The target is an Arm DNA-binding domain-containing protein from Sphingobium.

Target sequence: MSLTIIEIKNAKPQASDYRLADSQGLFLHVTPAGGKVWRYRYRVGPREKTLTLGKYPELGLVAAREAHYEARKLVLEGKDPALEKQMICPHRVARLVC

Starting nanobody, numbered sequentially along the chain: QVQLVESGGGLVQAGGSLRLSCAVSGRTLSDYAMGWFRQAPGKEREFVATIGARYGTALYADSVKGRFTISRDTAKNMVFLQMNSLKIEDTALYYCAVRRPGLFFRYYDPDAYIYWGQGTQVTVSS

All structures and outcomes here are computed predictions, and none has been tested by experiment.

## Round 1: Y55W

Binder Tyr55, in CDR2, rests against target Val62, Arg65 and Glu66, and its backbone hydrogen-bonds to that glutamate. Does Y55W compromise predicted binding?

Prediction: Yes, it does, so the starting design remains the parent sequence. No reliable pose emerges, perhaps because the larger indole fits poorly against the target helix.

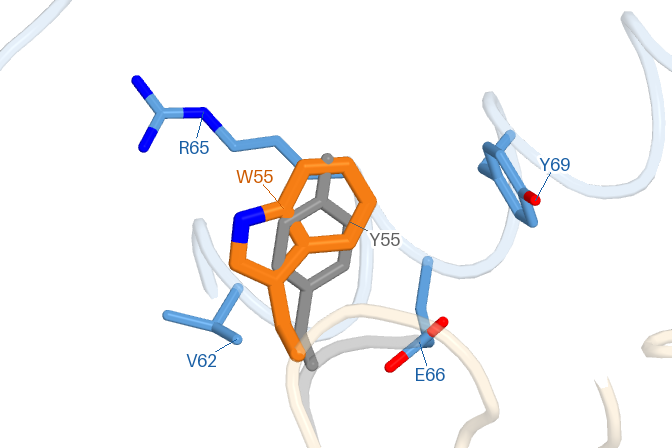
Y55W near target Val62, Arg65, Glu66 and Tyr69, with the old side chain gray, the new one orange and target residues blue. Only one of the repeated predictions is pictured each time, with dashes for its possible hydrogen bonds; the discussion ignores those that don't recur across predictions.

## Round 2: G52K

Binder Gly52, in CDR2, grazes target Glu66. Is G52K expected to be affinity-enhancing, affinity-reducing or affinity-neutral?

Prediction: Strongly affinity-reducing. The binder cannot be placed with confidence. Lysine could complement the glutamate's charge, but there is probably no room for it.

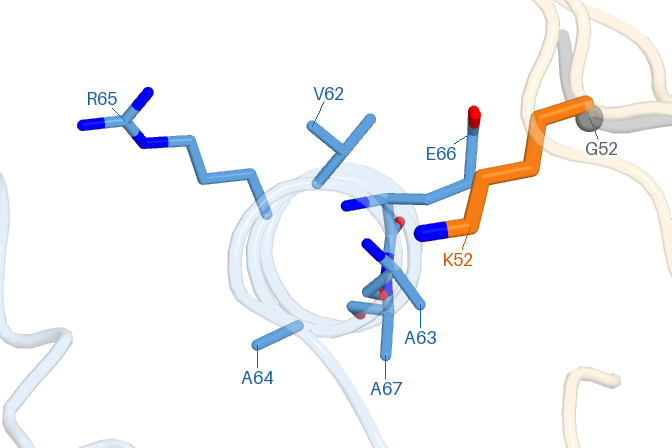
G52K laid onto the earlier design's pose, beside target Val62 through Ala67.

## Round 3: A33G

Binder Ala33, in CDR1, lightly touches target Glu70. Would I regret ordering A33G?

Prediction: No, modelled binding improves greatly, and A33G enters the parent sequence. Gly33 makes no steady contact, but the pose shifts. Binder Thr57 gains target Val62, and binder Leu59 and Phe104 gain target Ala63, while binder Tyr55 and Phe105 lose target Val62 and Lys85, respectively. Removing the methyl may let the loops settle better against the helix.

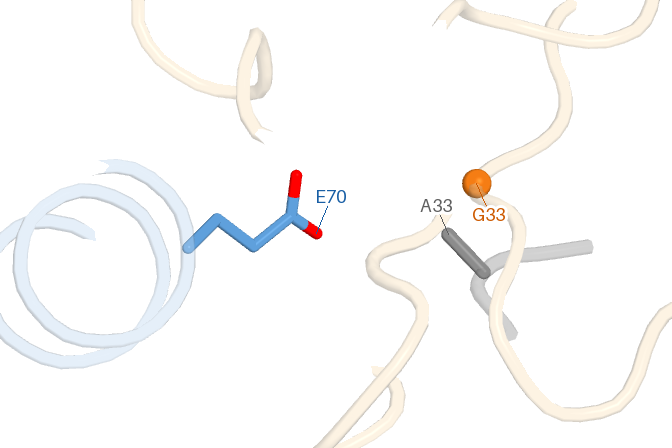
A33G beside target Glu70.

## Round 4: R100L and G102R

In CDR3, binder Arg100 skims the target loop from Glu84 to Met87, and the binder's Gly102 backbone hydrogen-bonds to target Glu70. Do R100L and G102R compromise predicted binding relative to the parent sequence?

Prediction: Yes, severely. No dependable pose is found. Arginine at 102 may crowd the backbone's approach to the glutamate, though either replacement could be responsible.

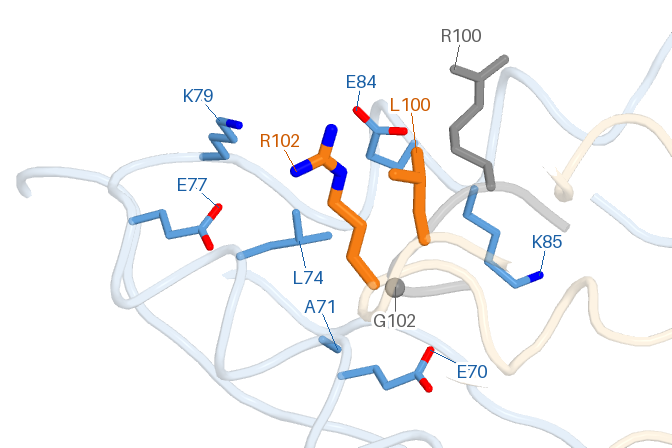
R100L and G102R near target Glu70, Leu74, Glu84 and Lys85.

## Round 5: Y107V

Binder Tyr107, in CDR3, just reaches target Leu59. Should Y107V be expected to enhance, reduce or preserve affinity?

Prediction: It reduces affinity sharply, leaving the pose uncertain. So slight a contact does not explain the loss; the ring may help support CDR3's shape.

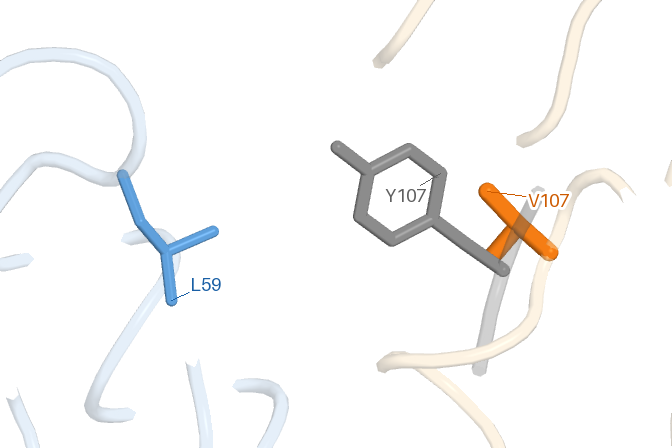
Y107V beside target Leu59.

## Round 6: G33A and R100K

Binder Gly33 has no steady target contact, and binder Arg100 brushes target Glu84 through Met87. Would I regret ordering G33A with R100K?

Prediction: Probably; computed binding is much worse. Both new residues graze target Glu70. The shifted pose gains contacts with target Val62, Lys85 and Ile88, but binder Leu59 and Phe104 leave target Ala63, and binder Phe105 leaves target Leu51. Round 3 suggests that the restored methyl contributes to the loss.

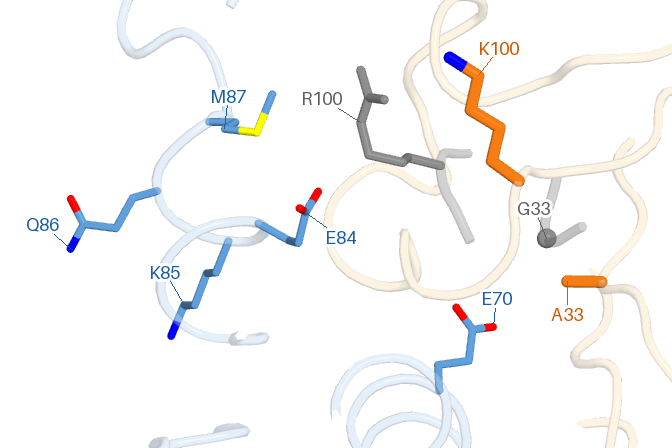
G33A and R100K with target Glu70 and Glu84 through Met87.

## Round 7: D111S

Binder Asp111, in CDR3, makes marginal contact with target Gln86. Does D111S compromise predicted binding?

Prediction: No, it roughly matches the parent sequence, which is kept. Serine makes the same faint contact, suggesting that the negative charge matters little.

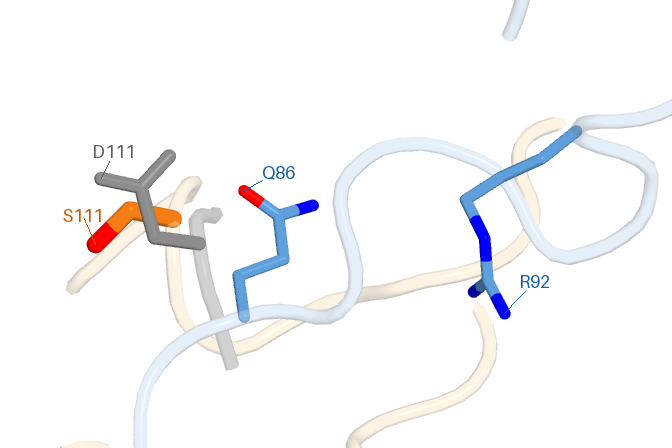
D111S near target Gln86 and Arg92.

## Round 8: D111R

Binder Asp111 still sits at the edge of target Gln86. How would you categorise the predicted effect of the charge reversal D111R?

Prediction: About affinity-neutral, and it is not carried forward. The pose shifts, with Arg111 against target Ile88 and Arg92, and binder Phe105 against target Lys85. Repulsion between the arginines may offset the added packing.

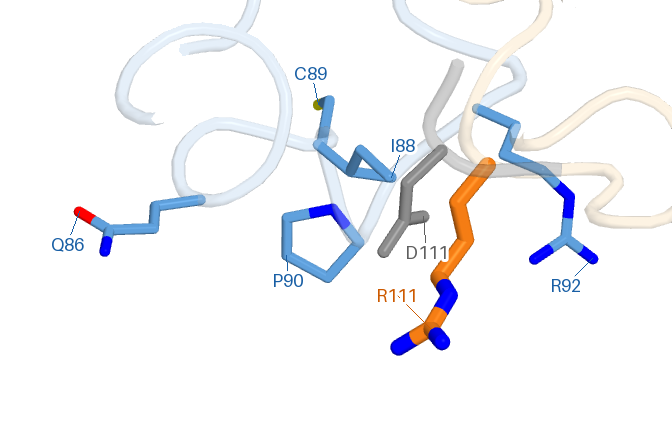
D111R near target Gln86, Ile88 and Arg92.

## Round 9: R54F and F104I

Binder Arg54, in CDR2, lies against target Tyr69, while binder Phe104, in CDR3, covers target Ala63, Glu66, Ala67 and Glu70. Their backbones hydrogen-bond to target Glu66 and Glu70, respectively. Would I regret ordering R54F with F104I?

Prediction: Probably; expected binding falls steeply, with no convincing pose. Branched isoleucine may cover the helix's small alanines less well than a flat ring, but neither replacement is tested alone.

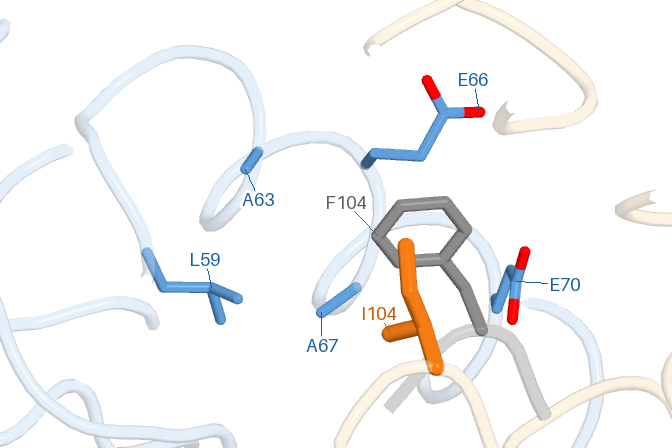
F104I near target Ala63, Glu66, Ala67 and Glu70.

## Round 10: L103I and R106Y

In CDR3, binder Leu103 touches target Glu84 and hydrogen-bonds through its backbone to target Glu70. Binder Arg106 bonds to the target's Glu84 backbone. Do L103I and R106Y compromise predicted binding?

Prediction: Yes, badly. Ile103 meets target Glu84 and Ile88, and Tyr106 meets target Lys85 and Ile88. Both hydrogen bonds disappear as the pose shifts, and binder Leu59 leaves target Ala63. The new packing apparently cannot repay those losses.

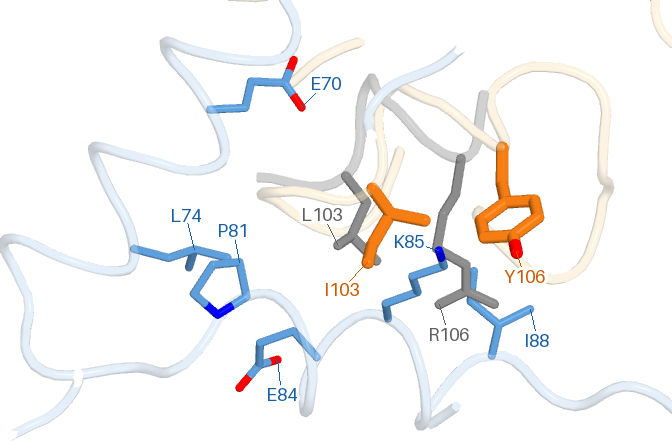
L103I and R106Y near target Glu70, Glu84, Lys85 and Ile88.

## Round 11: G52I

Binder Gly52 now grazes both target Glu66 and Glu70. Is G52I expected to be affinity-enhancing, affinity-reducing or affinity-neutral?

Prediction: Strongly affinity-reducing, without a reliable pose. A hydrophobic side chain fails as lysine does, pointing to limited space or a need for glycine's backbone flexibility.

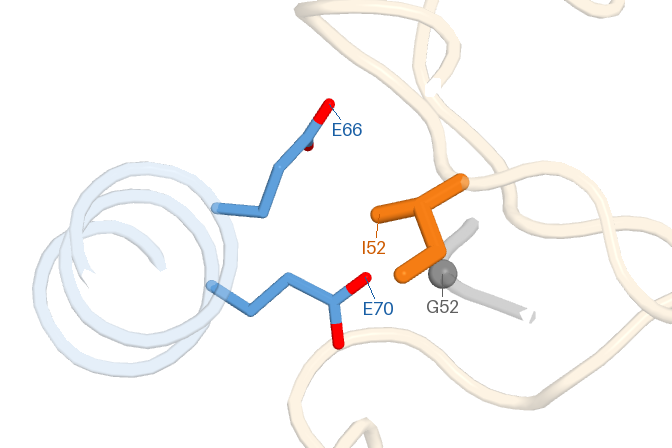
G52I beside target Glu66 and Glu70.

## Round 12: G52N and F105L

Binder Gly52 borders the same glutamates, while binder Phe105, in CDR3, nestles against target Leu51, Leu53 and Pro81. Would I regret ordering G52N with F105L?

Prediction: Probably; modelled binding is far worse and the pose is unresolved. Losing Gly52 may be enough, given the earlier rounds, although leucine might also fill the hydrophobic patch less fully.

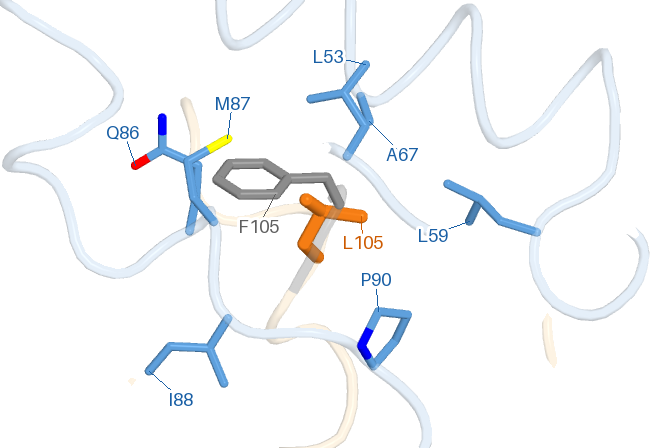
F105L near target Leu53, Leu59, Ala67 and Met87.

## Round 13: G102P and Y115I

The binder's Gly102 backbone bonds to target Glu70, while binder Tyr115, also in CDR3, has no stable target contact. Do G102P and Y115I compromise predicted binding?

Prediction: Yes, greatly. In a shifted pose, Pro102 packs broadly, including against target Glu70, Leu74 and Pro81, and Ile115 brushes target Arg95. Binder Arg100 gains a salt bridge to target Glu84. However, proline has no amide hydrogen to donate, and the lost bond to target Glu70 may outweigh these gains. Y115I could also contribute.

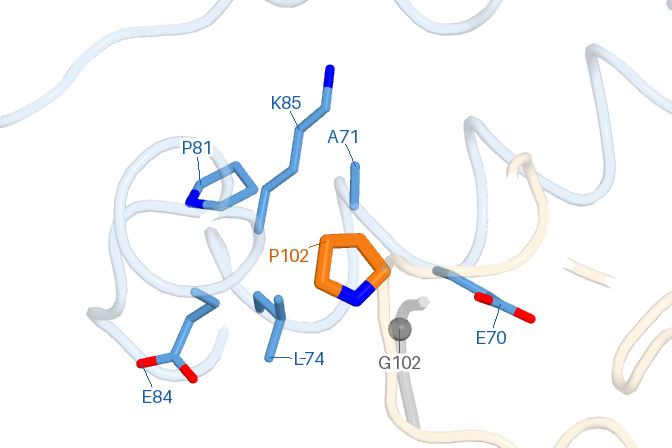
G102P near target Glu70, Leu74, Pro81 and Glu84.

## Round 14: G33A and R106D

Binder Gly33 lacks a steady target partner, and binder Arg106 bonds to the target's Glu84 backbone. How would you categorise the predicted effect of G33A with R106D?

Prediction: Strongly affinity-reducing. Ala33 grazes target Glu70, and binder Asp106 and Arg100 form salt bridges with target Lys85 and Glu84, respectively. Yet the pose shifts, costing packing on target Val62 and Ala63 and the bond from binder Leu103 to target Glu70. Ala33 is again a plausible contributor.

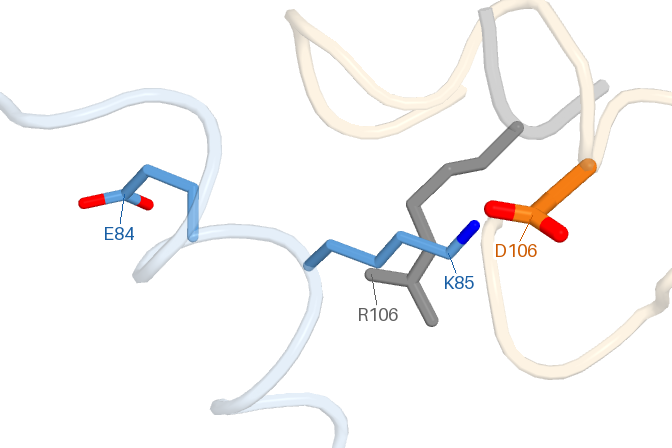
R106D beside target Glu84 and Lys85.

## Round 15: A53F and F104Y

Binder Ala53, in CDR2, hydrogen-bonds through its backbone to target Glu66 and Glu70. Binder Phe104 covers target Ala63, Glu66, Ala67 and Glu70, with a backbone bond to the last. Would I regret ordering A53F with F104Y?

Prediction: No, computed binding improves, and both replacements join A33G in the parent sequence. Phe53 keeps the bond to target Glu66 and trades the other for packing on target Tyr69 and Glu70. Tyr104 preserves the old contacts, and binder Tyr107 settles against target Leu59. Broader aromatic coverage probably helps, but the credit cannot be divided.

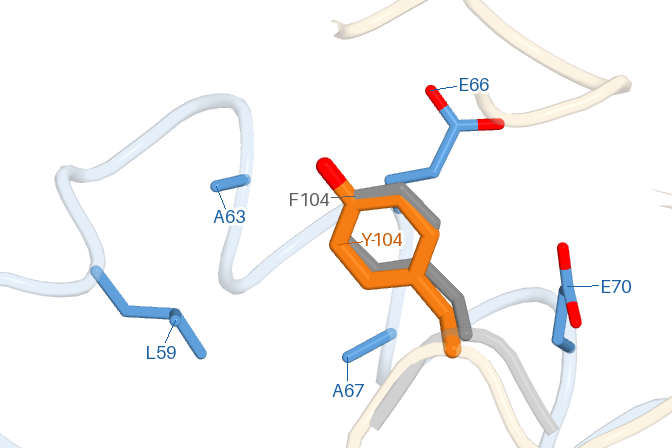
F104Y near target Leu59, Ala63, Glu66, Ala67 and Glu70.

## Round 16: T57Q and G102L

Binder Thr57, in CDR2, touches target Val62, Ala63 and Glu66, bonding to that glutamate through both backbone and side chain. Binder Gly102 bonds to target Glu70. Do T57Q and G102L compromise predicted binding?

Prediction: Yes, severely, and no trustworthy pose remains. Either larger side chain could disrupt the close hydrogen bonding around the glutamates.

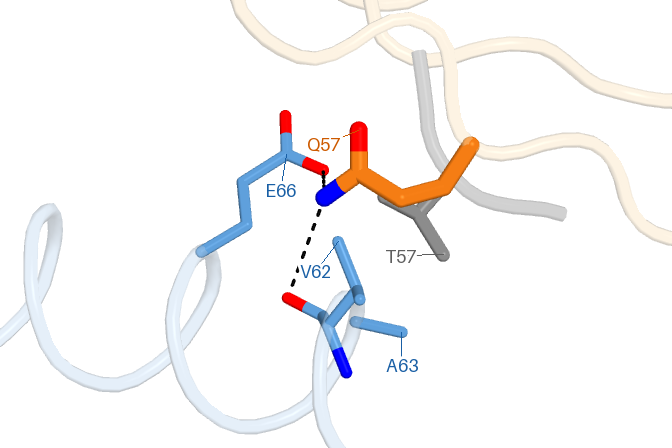
T57Q beside target Val62, Ala63 and Glu66.

## Round 17: R54P and R100Q

Binder Arg54 touches target Tyr69, and its backbone bonds to target Glu66. Binder Arg100 now lies along target Lys85 through Met87, bonding to the Lys85 backbone. Are R54P and R100Q together expected to enhance, reduce or preserve affinity?

Prediction: They reduce it sharply. Pro54 keeps the packing but loses the bond, and Gln100 merely skims target Glu84. The pose shifts, adding packing on target Val62 and Leu59, but binder Phe53 and Leu103 lose their hold on target Glu70. Lost hydrogen bonds in both loops probably contribute.

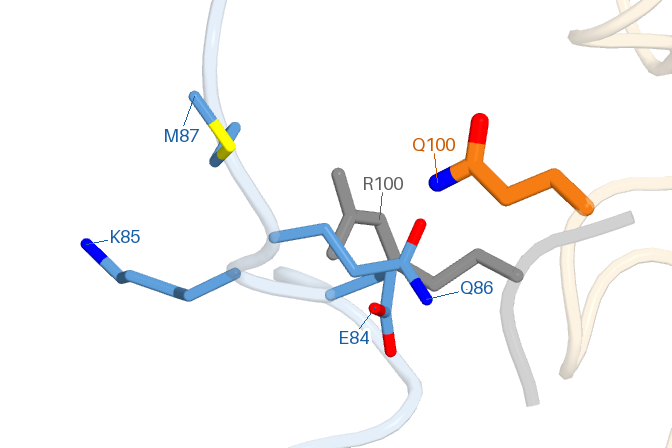
R100Q beside target Glu84 through Met87.

## Round 18: L103Q

Binder Leu103 rests on target Glu84, with its backbone bonded to target Glu70. Would I regret ordering L103Q?

Prediction: Probably; modelled binding gets worse. Gln103 keeps that bond and adds one to the target's Pro81 backbone, but loses the packing, while binder Tyr107 leaves target Leu59. The new bond may not repay the cost of stripping water from a polar side chain.

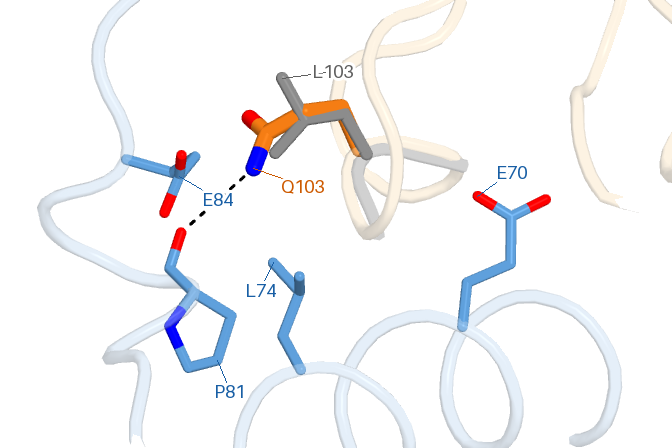
L103Q near target Glu70, Leu74, Pro81 and Glu84.

## What this target wants

The best design carries A33G, A53F and F104Y. It has a confidently modelled interface and is predicted to bind far better than the start.

Final sequence: QVQLVESGGGLVQAGGSLRLSCAVSGRTLSDYGMGWFRQAPGKEREFVATIGFRYGTALYADSVKGRFTISRDTAKNMVFLQMNSLKIEDTALYYCAVRRPGLYFRYYDPDAYIYWGQGTQVTVSS

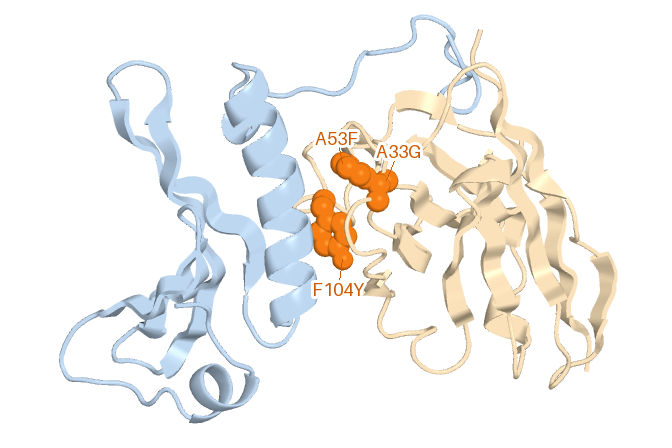
The final complex, with the target pale blue, the binder pale orange and side chains that differ from the start as orange spheres.

The predictions favor a binder that grips two glutamates on the target helix, largely through backbone hydrogen bonds. Binder residues 53 to 57, helped by the Thr57 hydroxyl, hold target Glu66. The binder's Gly102 and Leu103 backbones and an Arg99 salt bridge hold target Glu70.

Around these anchors, they favor aromatic binder residues: Phe53, Tyr55 and Tyr104 on the helix, Phe105 on target Leu51 and Leu53, and Tyr107 on target Leu59. The binder's nonpolar Leu103 and long, hydrogen-bonding Arg100 engage the target loop from Glu84 to Met87. Glycine is preferred at binder positions 33 and 52, and probably 102, while 111 tolerates either charge.

The models argue against adding bulk at those glycines, putting proline where the backbone donates a hydrogen bond, enlarging binder Tyr55, shrinking binder Tyr107, or gaining peripheral contacts at the expense of the grip on the helix.